Interviewer: How does a nanobody grip a site that mixes exposed hydrophobic side chains, charges of both signs and a glycine-rich tail? That is the problem posed by the bacterial molybdopterin synthase sulfur carrier subunit.

The target sequence: MFNVTVEYFASLREQSGVDQEQVQVRARNYLELYRELQSKHGFDLDAAHVQVAVNDEFTLMSHPVQEGVRVVFIPPIAGG

The starting nanobody: EVQLVESGGGLVQAGGSLRLSCVASGIITDMHMLAWYRQPPGNERDWVATIVARLTMYADSVKGRFTVSRDNAKNTLYLQMNSLEPEDTATYYCWDDDRKIWGQGTLVTVSS

Folding the sequences together gives this model.
């Protein structure tokens, strides 16, 4: 179990209805974390199109989740 | 409603620097996903840089030379462009991804 803060932007903020949330999760990596939150909130973006940053540093979806981190999921920018 | 207005473009010699500004007529916060694009003459509009929260992302062609930043108190997005090359010649546009709006553009011409 990990306690993390997740921040949402753009379409993910719209679909979750919140700017951020604190969650307690069993996810082993950020891919599993995204999919758990995707199921919870109904995100329509596939994880392959989403970048993740942890404590203001971009990382891989496969990276292990750590206690107390801030997680940002970044959807693709539309540009028109 | 909300408008984006770019400024700071002009003629500069290769190796030079320019700082572009994009002033929004509405509120900008860390929750906004904001970006710079550029359109070289006769070409499509290309992504340059994005800022969201405290994170910045850059196209490979500008990494280490360009810095995107913002001042939320002034509703302004900046692009600091250093070590300019003739290939950087383009009209630069500000993009607000949350509102889906473009600015009018500011022309940057880099001469050798």

Designer: Every structure and binding verdict here is a computed prediction, not a measurement. Numbering runs sequentially along each chain, without an antibody scheme. Each mutant is built on the reference, the best design so far.

Interviewer: Take D30E+L55V. Binder Asp30 grazes target Phe9, while Leu55 in CDR2 rests against target Ala53, Asp56, Phe58, Val72 and Ile74. Where does this mutant land?

Designer: Below the reference in predicted binding. Glu30 still grazes Phe9, and Val55 misses Val72. Shorter reach may matter, though the pair cannot establish that.

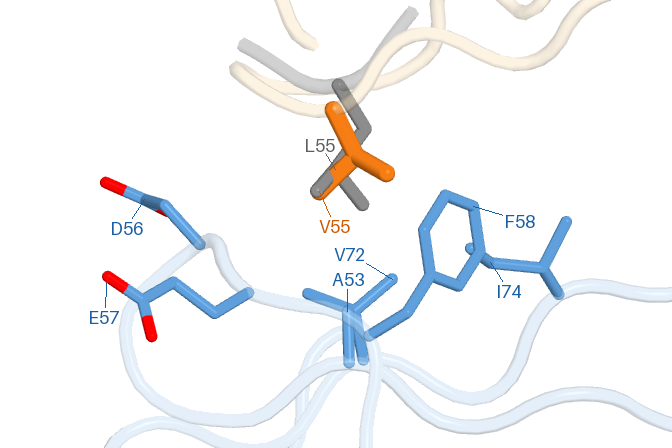
L55V beside target Ala53, Phe58, Val72 and Ile74, with the old side chain gray, the new one orange and target residues blue. The close-ups each come from a single predicted structure, whose polar contacts are dashed; the text counts only contacts that most of the models share.

Interviewer: Binder Val52 touches target Phe9 and Ile74, and Asp98 forms a salt bridge with target Arg13. Would V52W+D98Q bind less well?

Designer: Yes, far less well, the model says. No reliable pose emerges. Tryptophan may crowd the site and glutamine removes a charge, but their effects are inseparable.

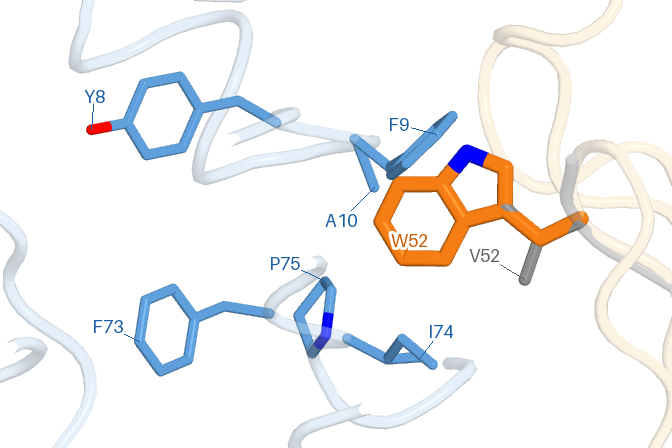
V52W overlaid on the reference pose, near target Phe9, Ile74 and Pro75.

Interviewer: Binder Ala53 lies against target Phe9. Does A53F enhance binding?

Designer: No, predicted binding is diminished. The ring gains no partner beyond Phe9, so its bulk may simply be awkward here.

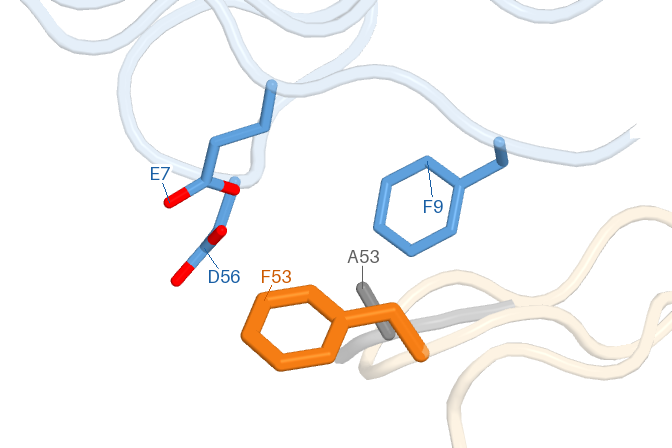
A53F with target Glu7, Phe9 and Asp56.

Interviewer: Is L55V alone worth keeping, with leucine lying on the target patch around Phe58 and Val72?

Designer: No, computed binding declines. Val55 loses Val72, even as binder Met33 and Met57 pick up target Pro75 and Ile74, respectively. Leucine's extra length probably fills this patch better.

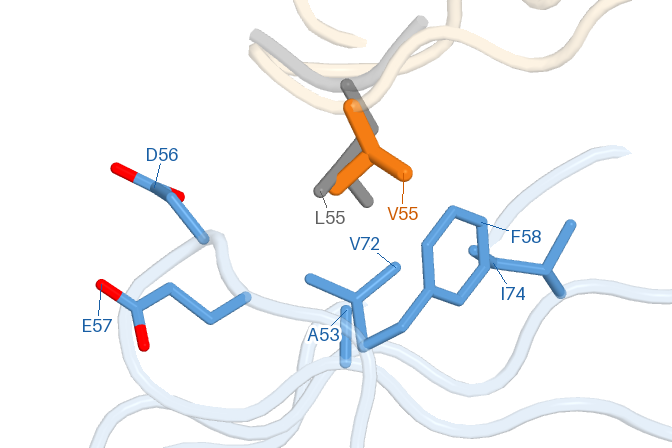
L55V among target Ala53, Phe58, Val72 and Ile74.

Interviewer: True or false: D30S, at the CDR1 position brushing target Phe9, boosts affinity.

Designer: False; predicted affinity stays about level. Serine is just as peripheral, suggesting that the charge contributes little.

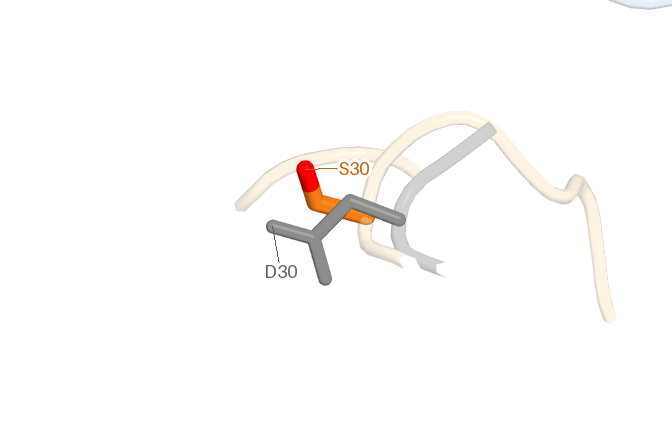
D30S, with no target residue near enough to draw.

Interviewer: Binder Arg54 lies against target Asp56, near the similarly charged target Arg70. Does R54Y push affinity up or down?

Designer: Down, in the prediction. Tyrosine keeps the Asp56 contact and removes the like-charge pairing, but probably sacrifices a useful attraction to that aspartate.

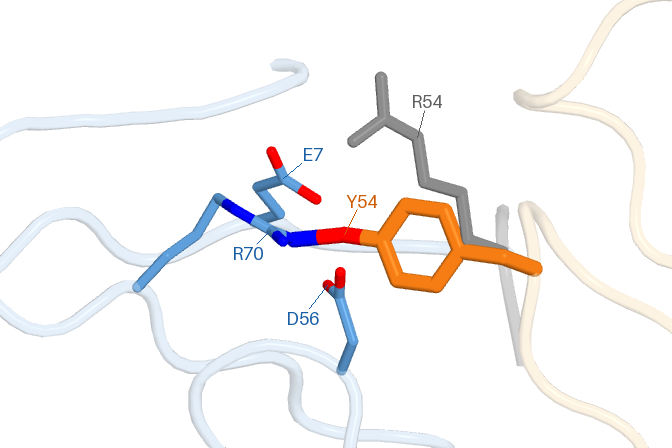
R54Y with target Glu7, Asp56 and Arg70.

Interviewer: Binder Met31 in CDR1 touches target Phe9, Arg13 and Asp19. Where does M31K land?

Designer: Above the reference in predicted binding, so it is carried forward. Lys31 forms a salt bridge with target Glu7. This polar edge apparently suits a long, positive side chain.

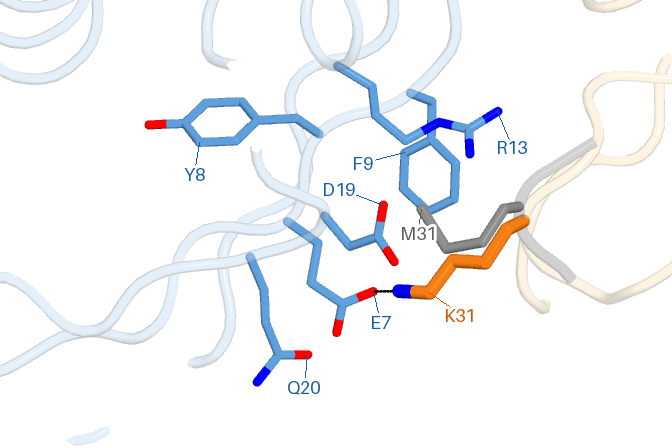
M31K near target Glu7, Phe9, Arg13 and Asp19.

Interviewer: Would D98L, replacing the CDR3 aspartate paired with target Arg13, bind less well?

Designer: Yes, weaker binding is predicted. Leu98 only skims Arg13, although binder Trp95 gains target Ala78. The salt bridge seems to be lost with little packing in return.

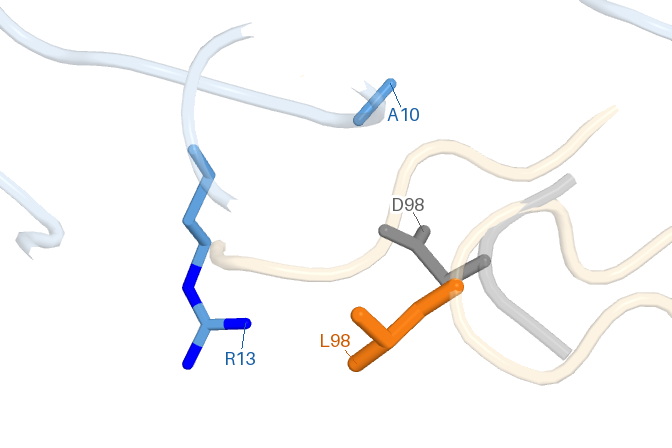
D98L beside target Ala10 and Arg13.

Interviewer: Binder Met33 touches target Ile77, and binder Ala53 touches Phe9. Does M33A+A53F enhance binding?

Designer: No, modelled binding is greatly diminished. Ala33 meets Phe9, and Phe53 reaches target Glu7, Tyr8, Phe9 and Val72. However, binder Val52, Leu55 and Trp95 lose Ile74, Phe58 and Ile77, respectively. The new contacts may come at the expense of the surrounding fit.

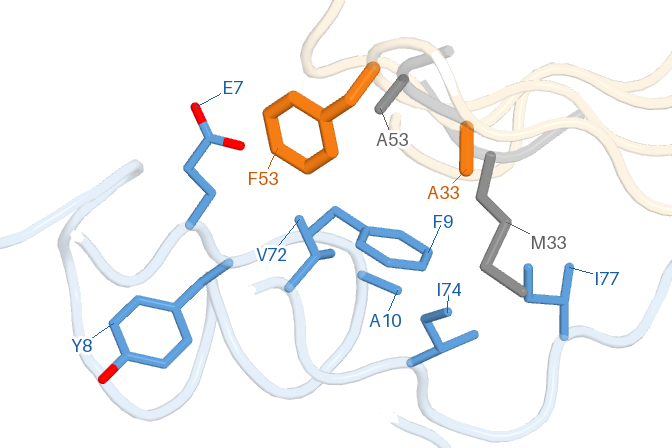
M33A+A53F with target Glu7, Tyr8, Phe9, Val72 and Ile77.

Interviewer: Is M33R+R54K worth keeping? Binder Met33 sits on target Ile77, and Arg54 now forms a salt bridge with target Asp56.

Designer: No, predicted binding declines steeply. Arg33 touches Ile77 and hydrogen-bonds to the backbone of target Pro75 and Pro76, but Lys54 lacks the salt bridge. Binder Val52, Ala53 and Asp97 also lose contacts. Placing a charge in hydrophobic surroundings could be costly, though either edit might be responsible.

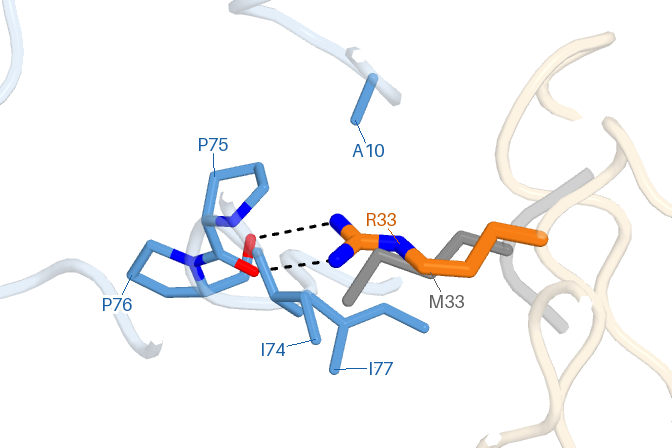
M33R near target Ile74, Pro75, Pro76 and Ile77.

Interviewer: With Lys31 in place, binder Leu55 covers target Ala53, Asp56, Phe58 and Ile74. True or false: L55V boosts affinity here.

Designer: False; computed affinity goes down. Valine retains only Asp56 and Phe58, again suggesting insufficient reach.

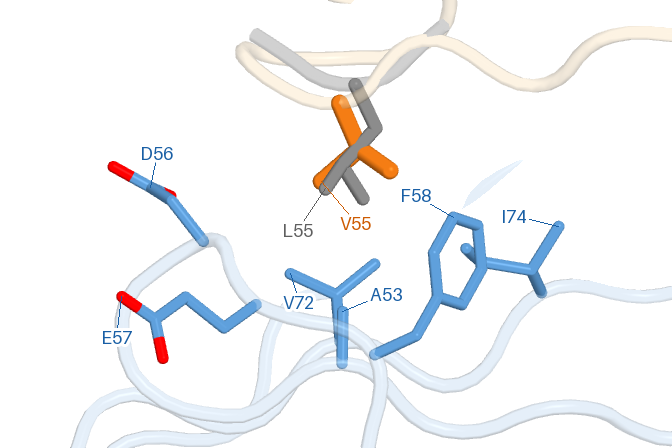
L55V facing target Ala53, Asp56, Phe58 and Ile74.

Interviewer: Binder Asp97 in CDR3 touches target Ile77 and hydrogen-bonds to the backbone of Ala78. Does D97Y move affinity up or down?

Designer: Up, by prediction, and it joins the reference. Tyr97 lies against Ile77 and hydrogen-bonds to its backbone. Binder Met33 trades Ile77 for Phe9 and Pro75, Trp95 loses Ile77, and Lys31 bonds to target Gln20. A ring with a hydroxyl plausibly suits this nonpolar tail and its exposed backbone.

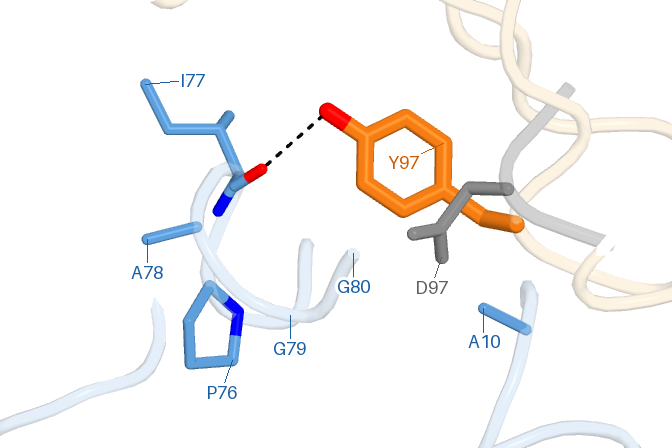
D97Y alongside target Pro76, Ile77 and Ala78.

Interviewer: Binder Asp30 still just brushes target Phe9. Where does D30F land?

Designer: On par in predicted binding, so the reference stays. Phe30 remains marginal, and new contacts from binder Met33 and Thr50 to target Ile77 bring no evident benefit.

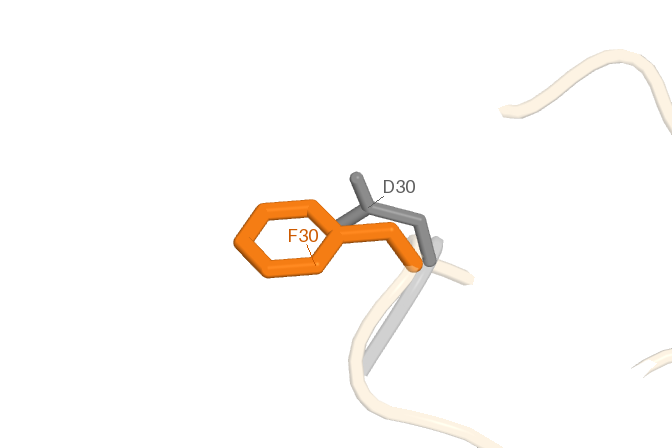
D30F, with no target residue within drawing range.

Interviewer: Binder Asp98 now bonds to target Ala10's backbone as well as pairing with Arg13, while Arg99 has no consistent partner. Would D98L+R99E bind less well?

Designer: No, it is predicted to bind better, and both edits are kept. Leu98 nestles against target Ala10, Arg13 and Glu14, while Glu99 has no lasting contact. Binder Lys31 loses target Asp19 and Gln20. Leucine may now exploit the carbon stems of those charged helix residues. Since D98L alone hurt earlier, the difference could involve Tyr97, Glu99 or both.

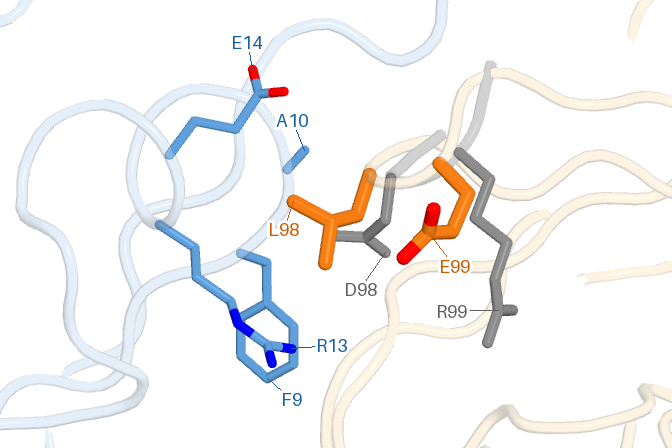
D98L+R99E near target Phe9, Ala10, Arg13 and Glu14.

Interviewer: With binder Leu98 against target Ala10, Arg13 and Glu14, does L98Y enhance binding?

Designer: No, predicted binding is diminished. Tyrosine touches the same residues, so the contacts do not explain the drop.

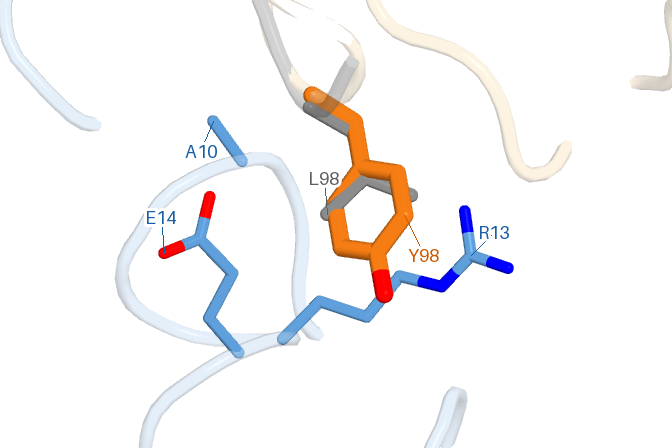
L98Y against target Ala10, Arg13 and Glu14.

Interviewer: Binder Arg54 pairs with target Asp56, and Leu55 covers target Ala53, Asp56 and Phe58. Is R54I+L55K worth keeping?

Designer: No, computed binding falls sharply, and the pose is too uncertain to read. Reversing the charged and hydrophobic positions probably mismatches both with their partners.

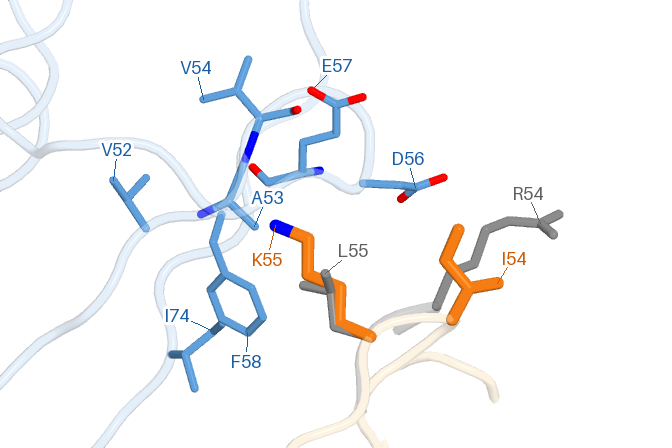
R54I+L55K overlaid on the reference pose, near target Ala53, Asp56 and Phe58.

Interviewer: Binder Thr50 touches target Ile77, and Leu55 holds that same patch. True or false: T50I+L55F boosts affinity.

Designer: False; predicted affinity drops a long way, and the pose shifts. Ile50 meets target Phe58, while Phe55 keeps only Asp56. Binder Tyr37 loses its hydrogen bond to Ile77, Trp47 loses its contact there, and Lys31 loses its bond to target Arg13 while sitting near that like charge. Added bulk may displace the binder, though neither edit is isolated.

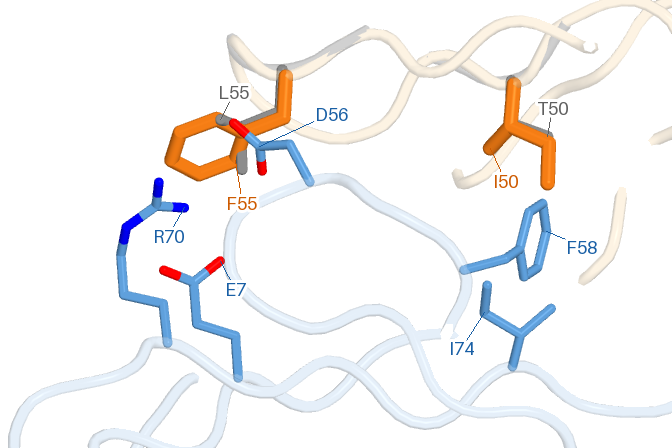
T50I+L55F with the previous binder overlaid on the new pose, near target Asp56, Phe58 and Ile74.

Interviewer: Which design comes out best overall?

Designer: The one carrying M31K+D97Y+D98L+R99E, predicted to bind far better than the start, with a confidently modelled interface.

Its sequence: EVQLVESGGGLVQAGGSLRLSCVASGIITDKHMLAWYRQPPGNERDWVATIVARLTMYADSVKGRFTVSRDNAKNTLYLQMNSLEPEDTATYYCWDYLEKIWGQGTLVTVSS

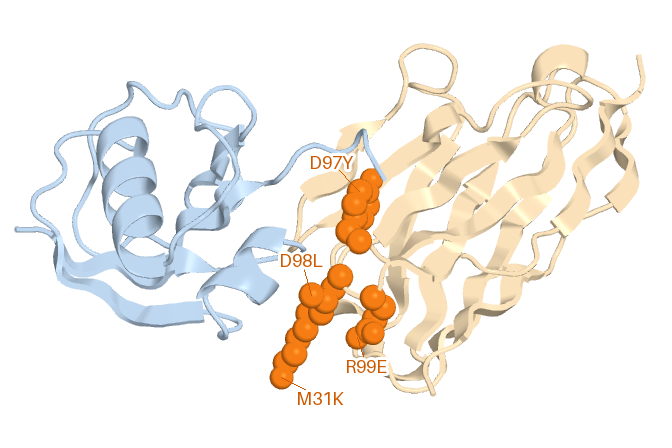
The final complex, with the target pale blue, the binder pale orange and side chains differing from the start as orange spheres.

Interviewer: What does this target want from a binder?

Designer: The predictions favor a closely fitted hydrophobic center. Binder Met33, Val52 and Ala53 gather around target Phe9, while Leu55 and Met57 cover Phe58. Target Ile77 is enclosed by binder Met33, Trp47, Thr50, Met57 and Tyr97, with Tyr37 and Tyr97 hydrogen-bonding to its backbone.

At the edges, they favor binder Arg54 opposite target Asp56, and lysine at 31, although its Glu7 salt bridge gives way to a backbone hydrogen bond with Arg13 in the final model. Binder Lys100 pairs with target Glu14. Leucine suits binder position 98 in the company of Tyr97 and Glu99, while position 30 tolerates serine or phenylalanine.

They disfavor shortening binder Leu55, aromatic rings at 53 and 98, and tyrosine at 54. Combinations that enlarge 50, 52 or 55, shrink 33, or put charge at 33 or 55 also fare badly, though the blame cannot be assigned to single edits.